The target is uridylate kinase from the Parcubacteria group, an enzyme that phosphorylates UMP; the sequence shown may be just one domain of it. The site is a largely hydrophobic surface of helices and neighboring loops, with several charged residues among them.

Target sequence: MKNKKISSSSRKTSRDSKKRIVIKLSGEVFEVGNQEANLDFPSVAKIAKSIKKLVKLGYQVGVVVGAGNIFRARMVKGQEIDRVVADHMGMMATNLNALALQSVLEREGQEARVLSSFSVPKIMEDYNHRKAIDHLEHKRVVIFAGGTGNPYFTTDTTLVLRALEVGAEYIYKASNVAGVYDSNPDENPKAKLYKKLSYTQALDQDLRIMDATAFALARDNELKLVVFKYSPENIIKAIDKNNIGTKVS

The binder is a helical minibinder of 67 residues that meets the site mainly through its first two helices.

Starting design: GDDEDRRERRREAKAEALRRLFRAAKNFGKDDPEIRKKMIEILKELAEEIFGDAEDADEFIEFIESI

This is the structural model for those sequences.
Amino acid sequence: MKNKKISSSSRKTSRDSKKRIVIKLSGEVFEVGNQEANLDFPSVAKIAKSIKKLVKLGYQVGVVVGAGNIFRARMVKGQEIDRVVADHMGMMATNLNALALQSVLEREGQEARVLSSFSVPKIMEDYNHRKAIDHLEHKRVVIFAGGTGNPYFTTDTTLVLRALEVGAEYIYKASNVAGVYDSNPDENPKAKLYKKLSYTQALDQDLRIMDATAFALARDNELKLVVFKYSPENIIKAIDKNNIGTKVS
Amino acid sequence: GDDEDRRERRREAKAEALRRLFRAAKNFGKDDPEIRKKMIEILKELAEEIFGDAEDADEFIEFIESI
Repeated sequence: MKNKKISSSSRKTSRDSKKRIVIKLSGEVFEVGNQEANLDFPSVAKIAKSIKKLVKLGYQVGVVVGAGNIFRARMVKGQEIDRVVADHMGMMATNLNALALQSVLEREGQEARVLSSFSVPKIMEDYNHRKAIDHLEHKRVVIFAGGTGNPYFTTDTTLVLRALEVGAEYIYKASNVAGVYDSNPDENPKAKLYKKLSYTQALDQDLRIMDATAFALARDNELKLVVFKYSPENIIKAIDKNNIGTKVS
Repeated sequence: GDDEDRRERRREAKAEALRRLFRAAKNFGKDDPEIRKKMIEILKELAEEIFGDAEDADEFIEFIESI
């Protein structure tokens, strides 16, 4: 039980409220070139510095990591490998990316914990939502690995699930585009970037924000999403400056 | 026969996919040898699951580490 005599610095106001967020980073953010270095220390270090800045600014940060730099389904397409086995390989690939990110964060002086839904117990913790919340409250970055722990689901579904389970206010999807456009900007130079967009508008206009399963779950639970173009700098701009990307709600 | 050929192709596809995971451990591990060891332990666990025999998995990892 907390002591009732609390200094003003320990009291929460709406301005000083902890913001709990989850960021999805695709595996490609960890690589250099066309697979020349498919897990690259300098690339991980740039990401780690941005995440550390967010924690110093008062955010509680969860991170969902993808696997595309290491393992992609096309590598085994047509090779008669069981889908469950292929998805397990992808889950283990996310474990490698998660360990790399944890290592660099801790080298930078930022405590981090890998919680994996497809764990190796000697090396990392099993995912448990209460453990995740405890780590976040103690200003440790939580890196969610192993996808959902179930084959057939995407990392977008993982992003939504983990955010809901830990009570995150916003989720952030780092993407290769600036946000959600009203038409394909590669084919229409007049395509307009949405600054704000409702889930209902996205559905009505057939705007693909994420796969249908993840989309439905986020919409039904009114989860706030920002889609933005990945760069280490844009992580800060999208989250703290709140001045880029598309806000979906 | 044909079943044996199919099993061999699946084994080779699993091995090739596993080589990419191992390459990631080598790429990152040149800058962080302690993490490389942890990543190799993960790969051993996965190899045992995929191949179903710890000795075959260890031989695969050992061979990959030698190149």

All structures and outcomes here are computed, so better and worse describe predicted interfaces and not measured affinities. Each variant is made from the running best, initially the starting design, and compared with it. Every change is in the binder.

Q: Binder F28, in helix 1, rests against target L39, F41, V44, A100 and V104. What does F28V do?

A: It ranks far worse, and no reliable binding arrangement emerges. Valine is hydrophobic too, but probably too short to fill the space that the phenyl ring occupies.

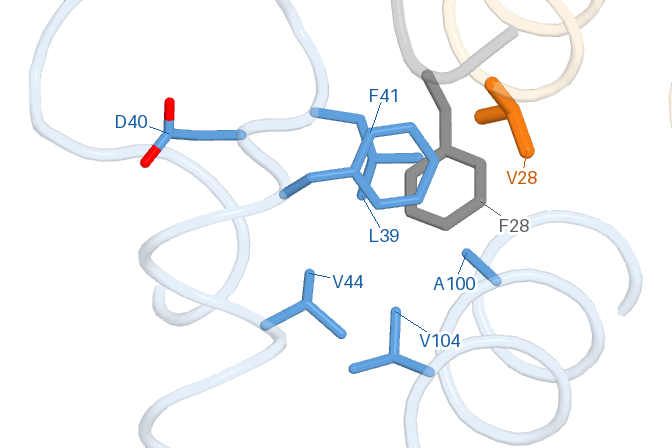
F28V near target L39, F41, V44, A100 and V104, with the old side chain gray, the new one orange and target residues blue. Dashes in these pictures mark polar contacts in a single prediction; some don't hold up in repeat predictions, and the text doesn't count them.

Q: Binder A54 lies in helix 3 and makes no lasting contact with the target. How does A54Q fare?

A: The ranking is essentially unchanged, and the change is not kept. Q54 also stays clear of the target, which may be why a larger polar side chain is tolerated. Elsewhere, binder I50 picks up target V85.

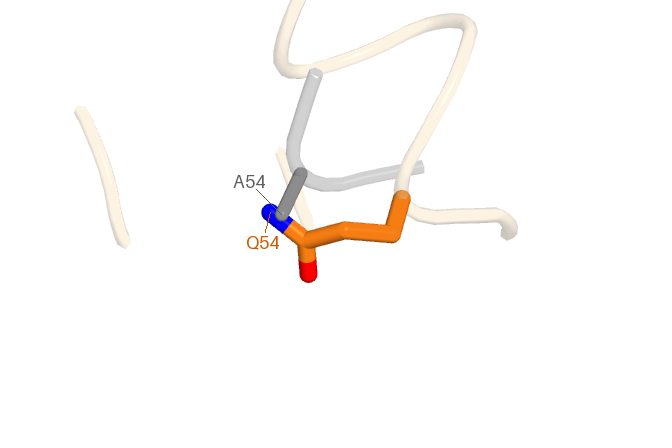
A54Q, with no target residue near enough to be drawn.

Q: L43K puts a lysine in helix 2, where the leucine only grazes target L96. What is the predicted effect?

A: It is strongly negative. K43 has no stable target contact, and the binder shifts: its F28 gains target L96, while its R6 loses target E80 and its A17 loses target F71. The leucine may support the binder's own packing, in surroundings too nonpolar for a charge.

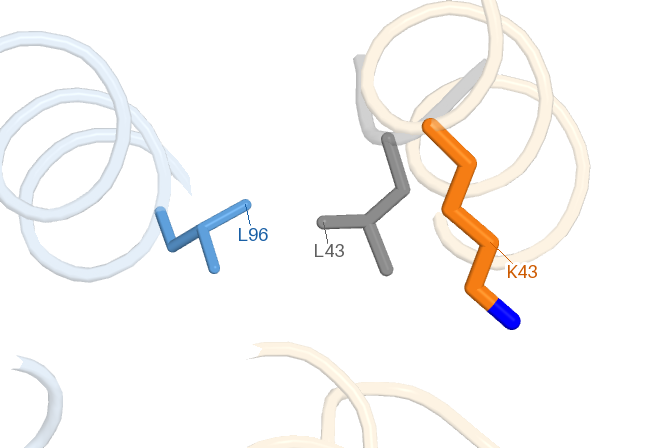
L43K beside target L96.

Q: In helix 2, binder E49 forms a hydrogen bond with target H88. What follows from E49N?

A: The change is predicted to diminish binding greatly. N49 no longer engages the target, plausibly because it is shorter and uncharged. Binder R9 gains a salt bridge to target E80 and binder I50 meets target V85, but backbone hydrogen bonds with target N38 disappear, as does the contact of binder F28 with target V104.

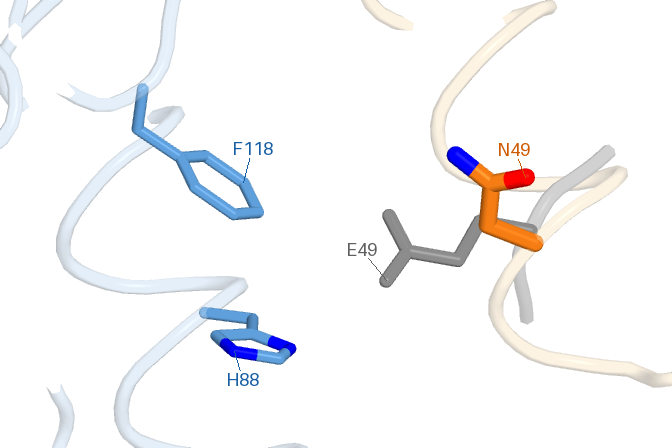
E49N with target H88 and F118.

Q: Binder A13, in helix 1, sits against target Q79. How does A13R compare?

A: This variant ranks far worse and cannot be placed on the target with confidence. A likely explanation is that a spot suited to a methyl group lacks room for a long, charged side chain.

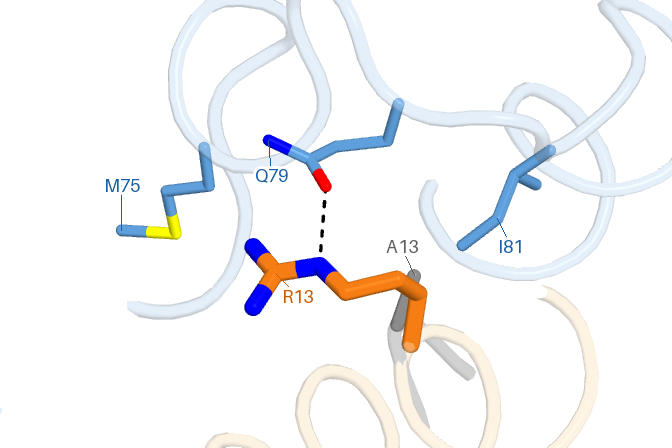
A13R near target M75, Q79 and I81.

Q: Binder L21, in helix 1, touches target I70 and L96. What happens with its isomer, in L21I?

A: The change is expected to hurt. I21 touches the same target residues, so the contacts do not explain the result. Isoleucine branches closer to the backbone, which may suit the helix or the local fit less well.

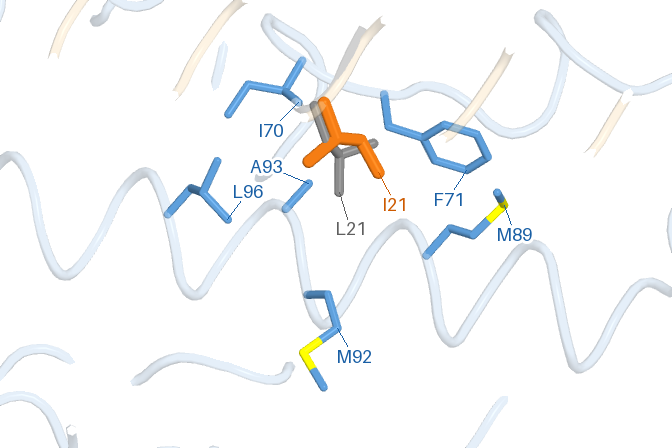
L21I among target I70, F71, M89, M92, A93 and L96.

Q: Early in helix 1, binder R6 lies against target E80 and forms a salt bridge with it. What does R6S do?

A: The predicted effect is neutral, and the starting design remains the running best. Serine loses the contact with target E80, suggesting that this salt bridge adds little, as is common for charge pairs exposed to water.

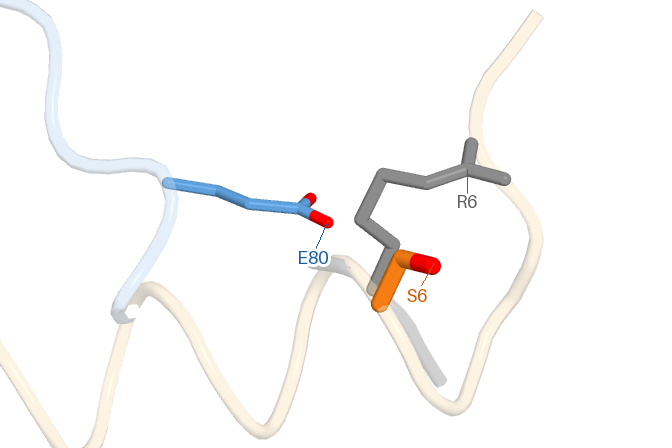
R6S beside target E80.

Q: E49V places a valine at the helix 2 position that hydrogen-bonds to target H88. How does it rank?

A: Far worse, with no dependable model of the complex. Valine's side chain cannot form hydrogen bonds, but polar asparagine also fares badly here. Glutamate's reach, its charge or both therefore seem to matter.

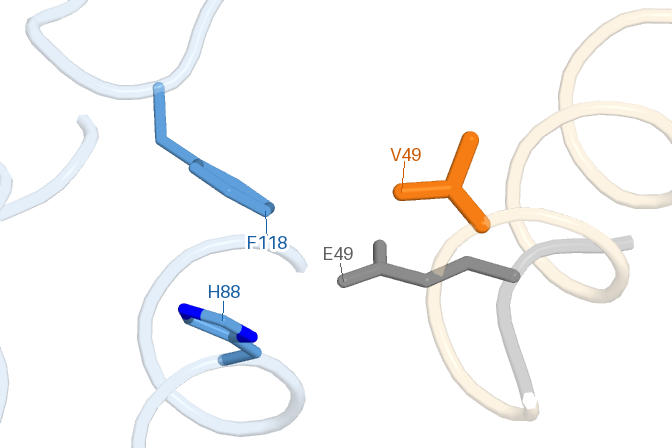
E49V with target H88 and F118.

Q: Binder I42, in helix 2, contacts target M92, L96, V120 and I123. What is expected of I42A?

A: It is predicted to improve binding, and this variant becomes the running best. A42 retains target M92 and V120, while binder I35, L43 and I50 gain packing against target L99, L96 and V85, respectively. Binder R6 loses target E80, and binder A24 loses its backbone hydrogen bond with target N38. The smaller side chain may let helix 2 settle more snugly along its length.

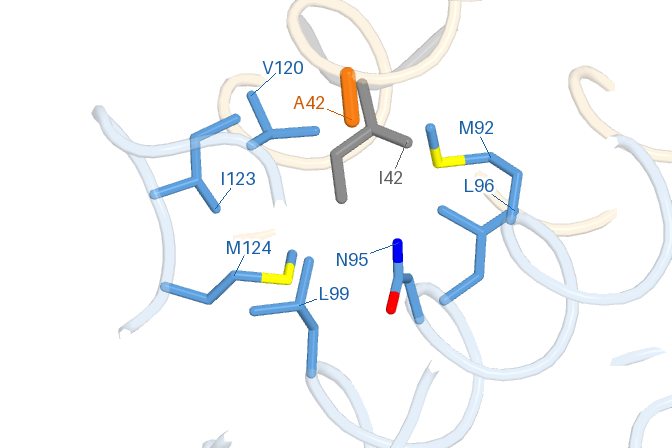
I42A facing target M92, L96, V120 and I123.

Q: With I42A in place, binder R23 in helix 1 just brushes target N38. What comes of R23K?

A: It ranks about the same and is not carried forward. K23 lies against target E36 and forms a salt bridge with it, and binder R6 regains its bridge to target E80. Again, such charge pairs appear to count for little.

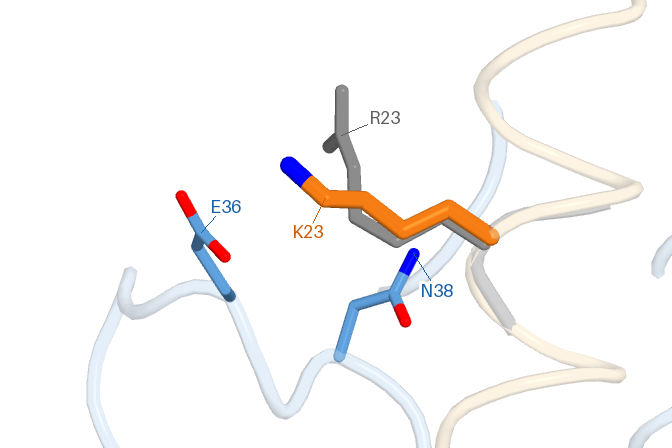
R23K near target E36 and N38.

Q: In the running best, binder L21 in helix 1 contacts target I70 and M92. What does L21I do in this setting?

A: It is predicted to impair binding severely, and the binder's placement becomes uncertain. Since isoleucine does worse in both backgrounds, the position seems to need leucine's shape as well as its hydrophobicity.

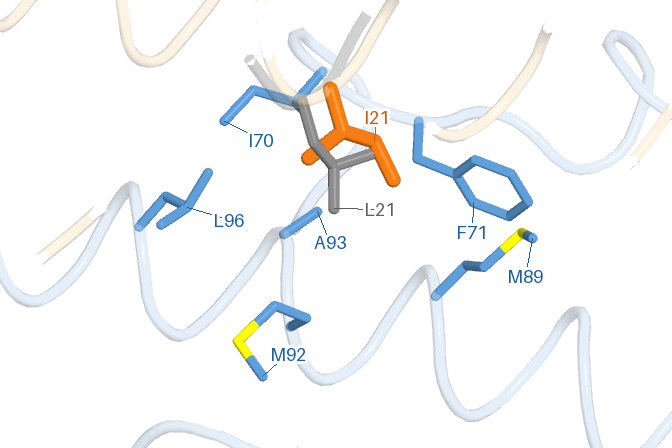
L21I with target I70, M92 and their neighbors.

Q: F28Y adds a hydroxyl to the helix 1 ring that lies against target L39, F41, V44, A100 and V104. What is the result?

A: The variant ranks far worse, and no trustworthy complex is predicted. The hydroxyl probably crowds this nonpolar pocket or is buried without a partner. Together with F28V, this suggests a close fit to phenylalanine.

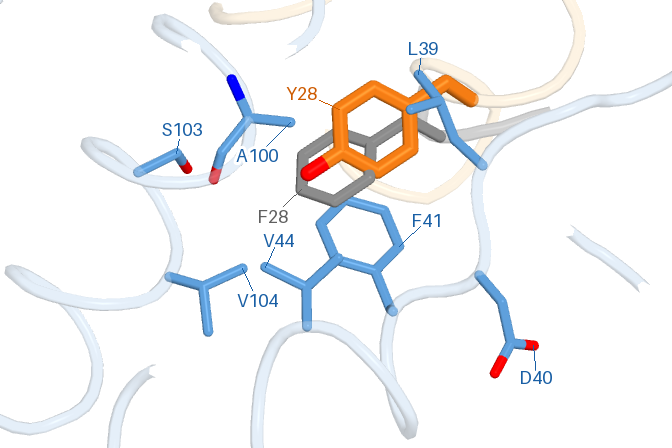
F28Y among target L39, F41, V44, A100, S103 and V104.

Q: Binder A47, in helix 2, has no persistent contact with the target. How does A47L fare?

A: It is predicted to boost binding and joins I42A in the running best. L47 itself only skims target M92. Elsewhere, binder L21, F28 and A42 gain target A93, D40 and I123, respectively, while binder R20, A24 and F28 lose contacts with target N38, L39 and V44. The benefit may be indirect, with leucine filling space between the binder's helices and adjusting how they meet the target.

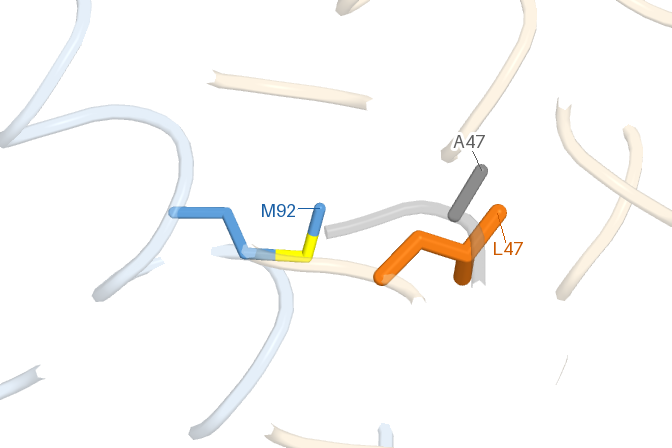
A47L near target M92, with the old binder laid onto the new pose.

Q: Binder M39, in helix 2, lies across target L96, L99 and A100. What is the predicted effect of M39I?

A: It is sharply negative, leaving no convincing bound arrangement. Methionine is long, unbranched and flexible, and it probably follows this surface in a way that the shorter, stiffer isoleucine cannot.

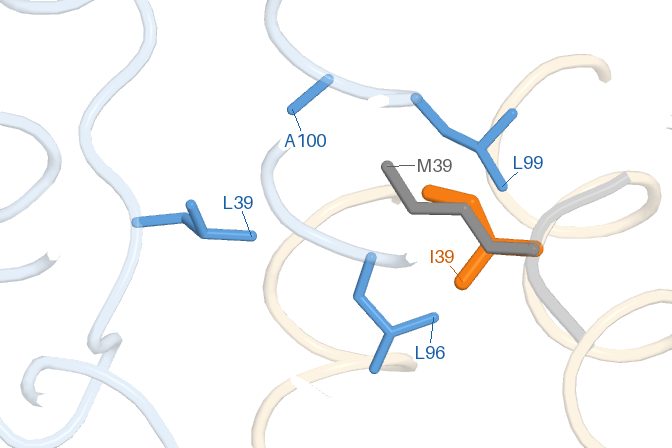
M39I facing target L39, L96, L99 and A100.

Q: Binder L46, in helix 2, now touches target M92, N95, F118 and V120. How does L46F compare?

A: It ranks worse. F46 keeps target M92 and F118 but trades N95 and V120 for H88 and M89. Binder R20 gains hydrogen bonds and binder A24 regains target L39, yet binder F28, A42 and I50 lose target D40, I123 and H88, respectively. The bulkier ring may nudge helix 2 out of its seat.

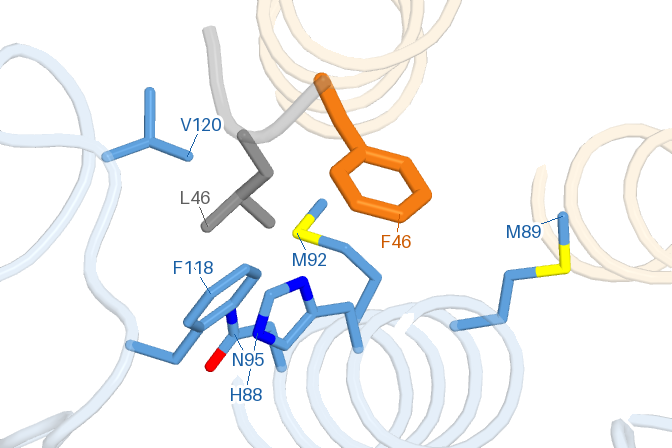
L46F among target H88, M89, M92, N95, F118 and V120.

Q: Binder R20, in helix 1, rests on target A37 and M75. What does R20N do?

A: It is expected to hurt. N20 keeps target M75 and gains a backbone hydrogen bond with target N38, but loses target A37. Other helix 1 contacts form nearby, while binder L18, A42 and L46 lose target M89, I123 and N95, respectively. Arginine's long chain may provide packing that new hydrogen bonds do not replace.

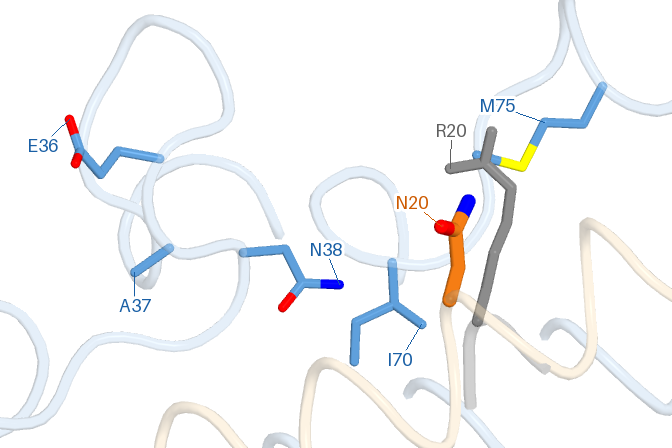
R20N near target A37, N38, I70 and M75.

Q: With I42A and A47L present, binder F28 in helix 1 contacts target L39, D40, F41 and A100. How does F28V fare here?

A: It again ranks far worse, with no reliable placement. The changes in helix 2 apparently cannot make up for the missing ring.

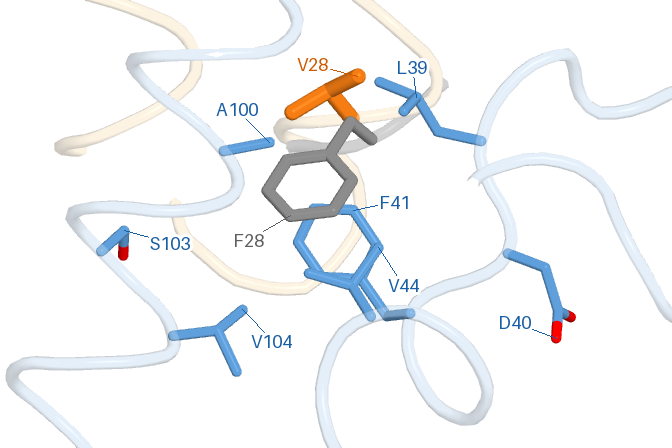
F28V with target L39, D40, F41, A100 and their neighbors.

Q: Binder L18, in helix 1, leans on target M89. What is expected of L18Y?

A: The change is predicted to diminish binding. Y18 still touches target M89, and binder F28 regains target V44, so the contacts offer no clear cause. The larger, more polar ring may fit less comfortably against the rest of the binder.

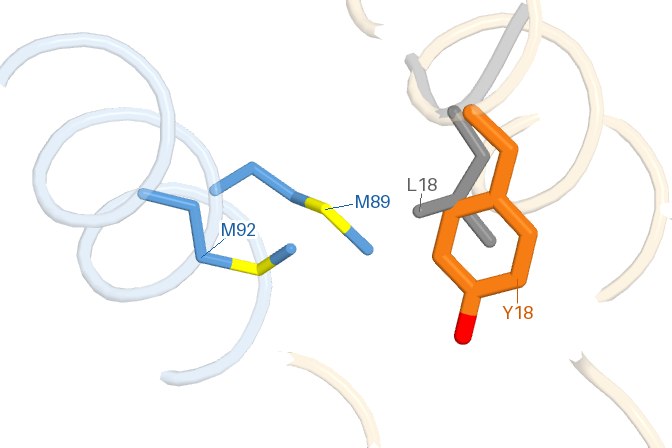
L18Y beside target M89 and M92.

The best design overall carries I42A and A47L. It ranks far better than the starting design, and its interface is predicted with confidence.

Final design: GDDEDRRERRREAKAEALRRLFRAAKNFGKDDPEIRKKMIEALKELLEEIFGDAEDADEFIEFIESI

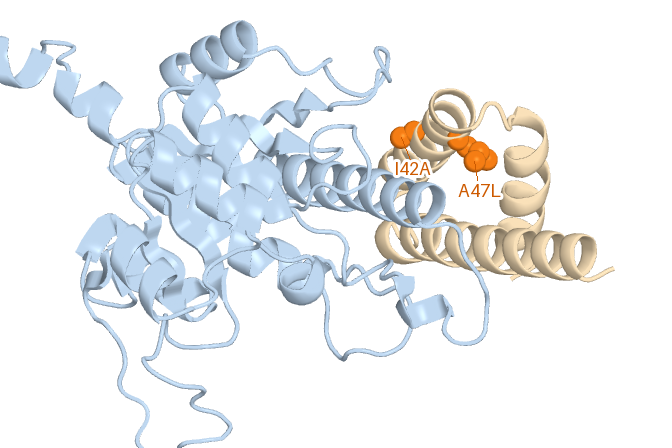
The whole final complex, with the target pale blue, the binder pale orange and the changed side chains, A42 and L47, as orange spheres.

For this target, the predictions favor two helices with closely fitted hydrophobic side chains. On binder helix 1, they favor phenylalanine at 28 against target L39, F41 and A100, leucine at 21 against target I70 and M92, and leucine at 18 against target M89. Alanine is preferred to arginine at 13, and arginine to asparagine at 20.

On binder helix 2, they favor flexible methionine at 39 across target L96, L99 and A100, and leucine at 46 against target M92, F118 and V120. A small alanine suits 42, while leucine suits 43 and also 47, where it hardly meets the target. Glutamate is preferred at 49, although in the final model it rests on target F118, so its initial hydrogen bond with target H88 may not be the whole reason.

The predictions argue against side chains that branch next to the backbone at binder positions 21, 28, 39 and 49, tyrosine at 18 or 28, phenylalanine at 46, and a positive charge at 13 or 43. Salt bridges from binder positions 6 and 23 make little difference, as does glutamine at 54. Overall, they favor side chains whose size and shape let both helices sit well, even where that means one residue touches less of the target.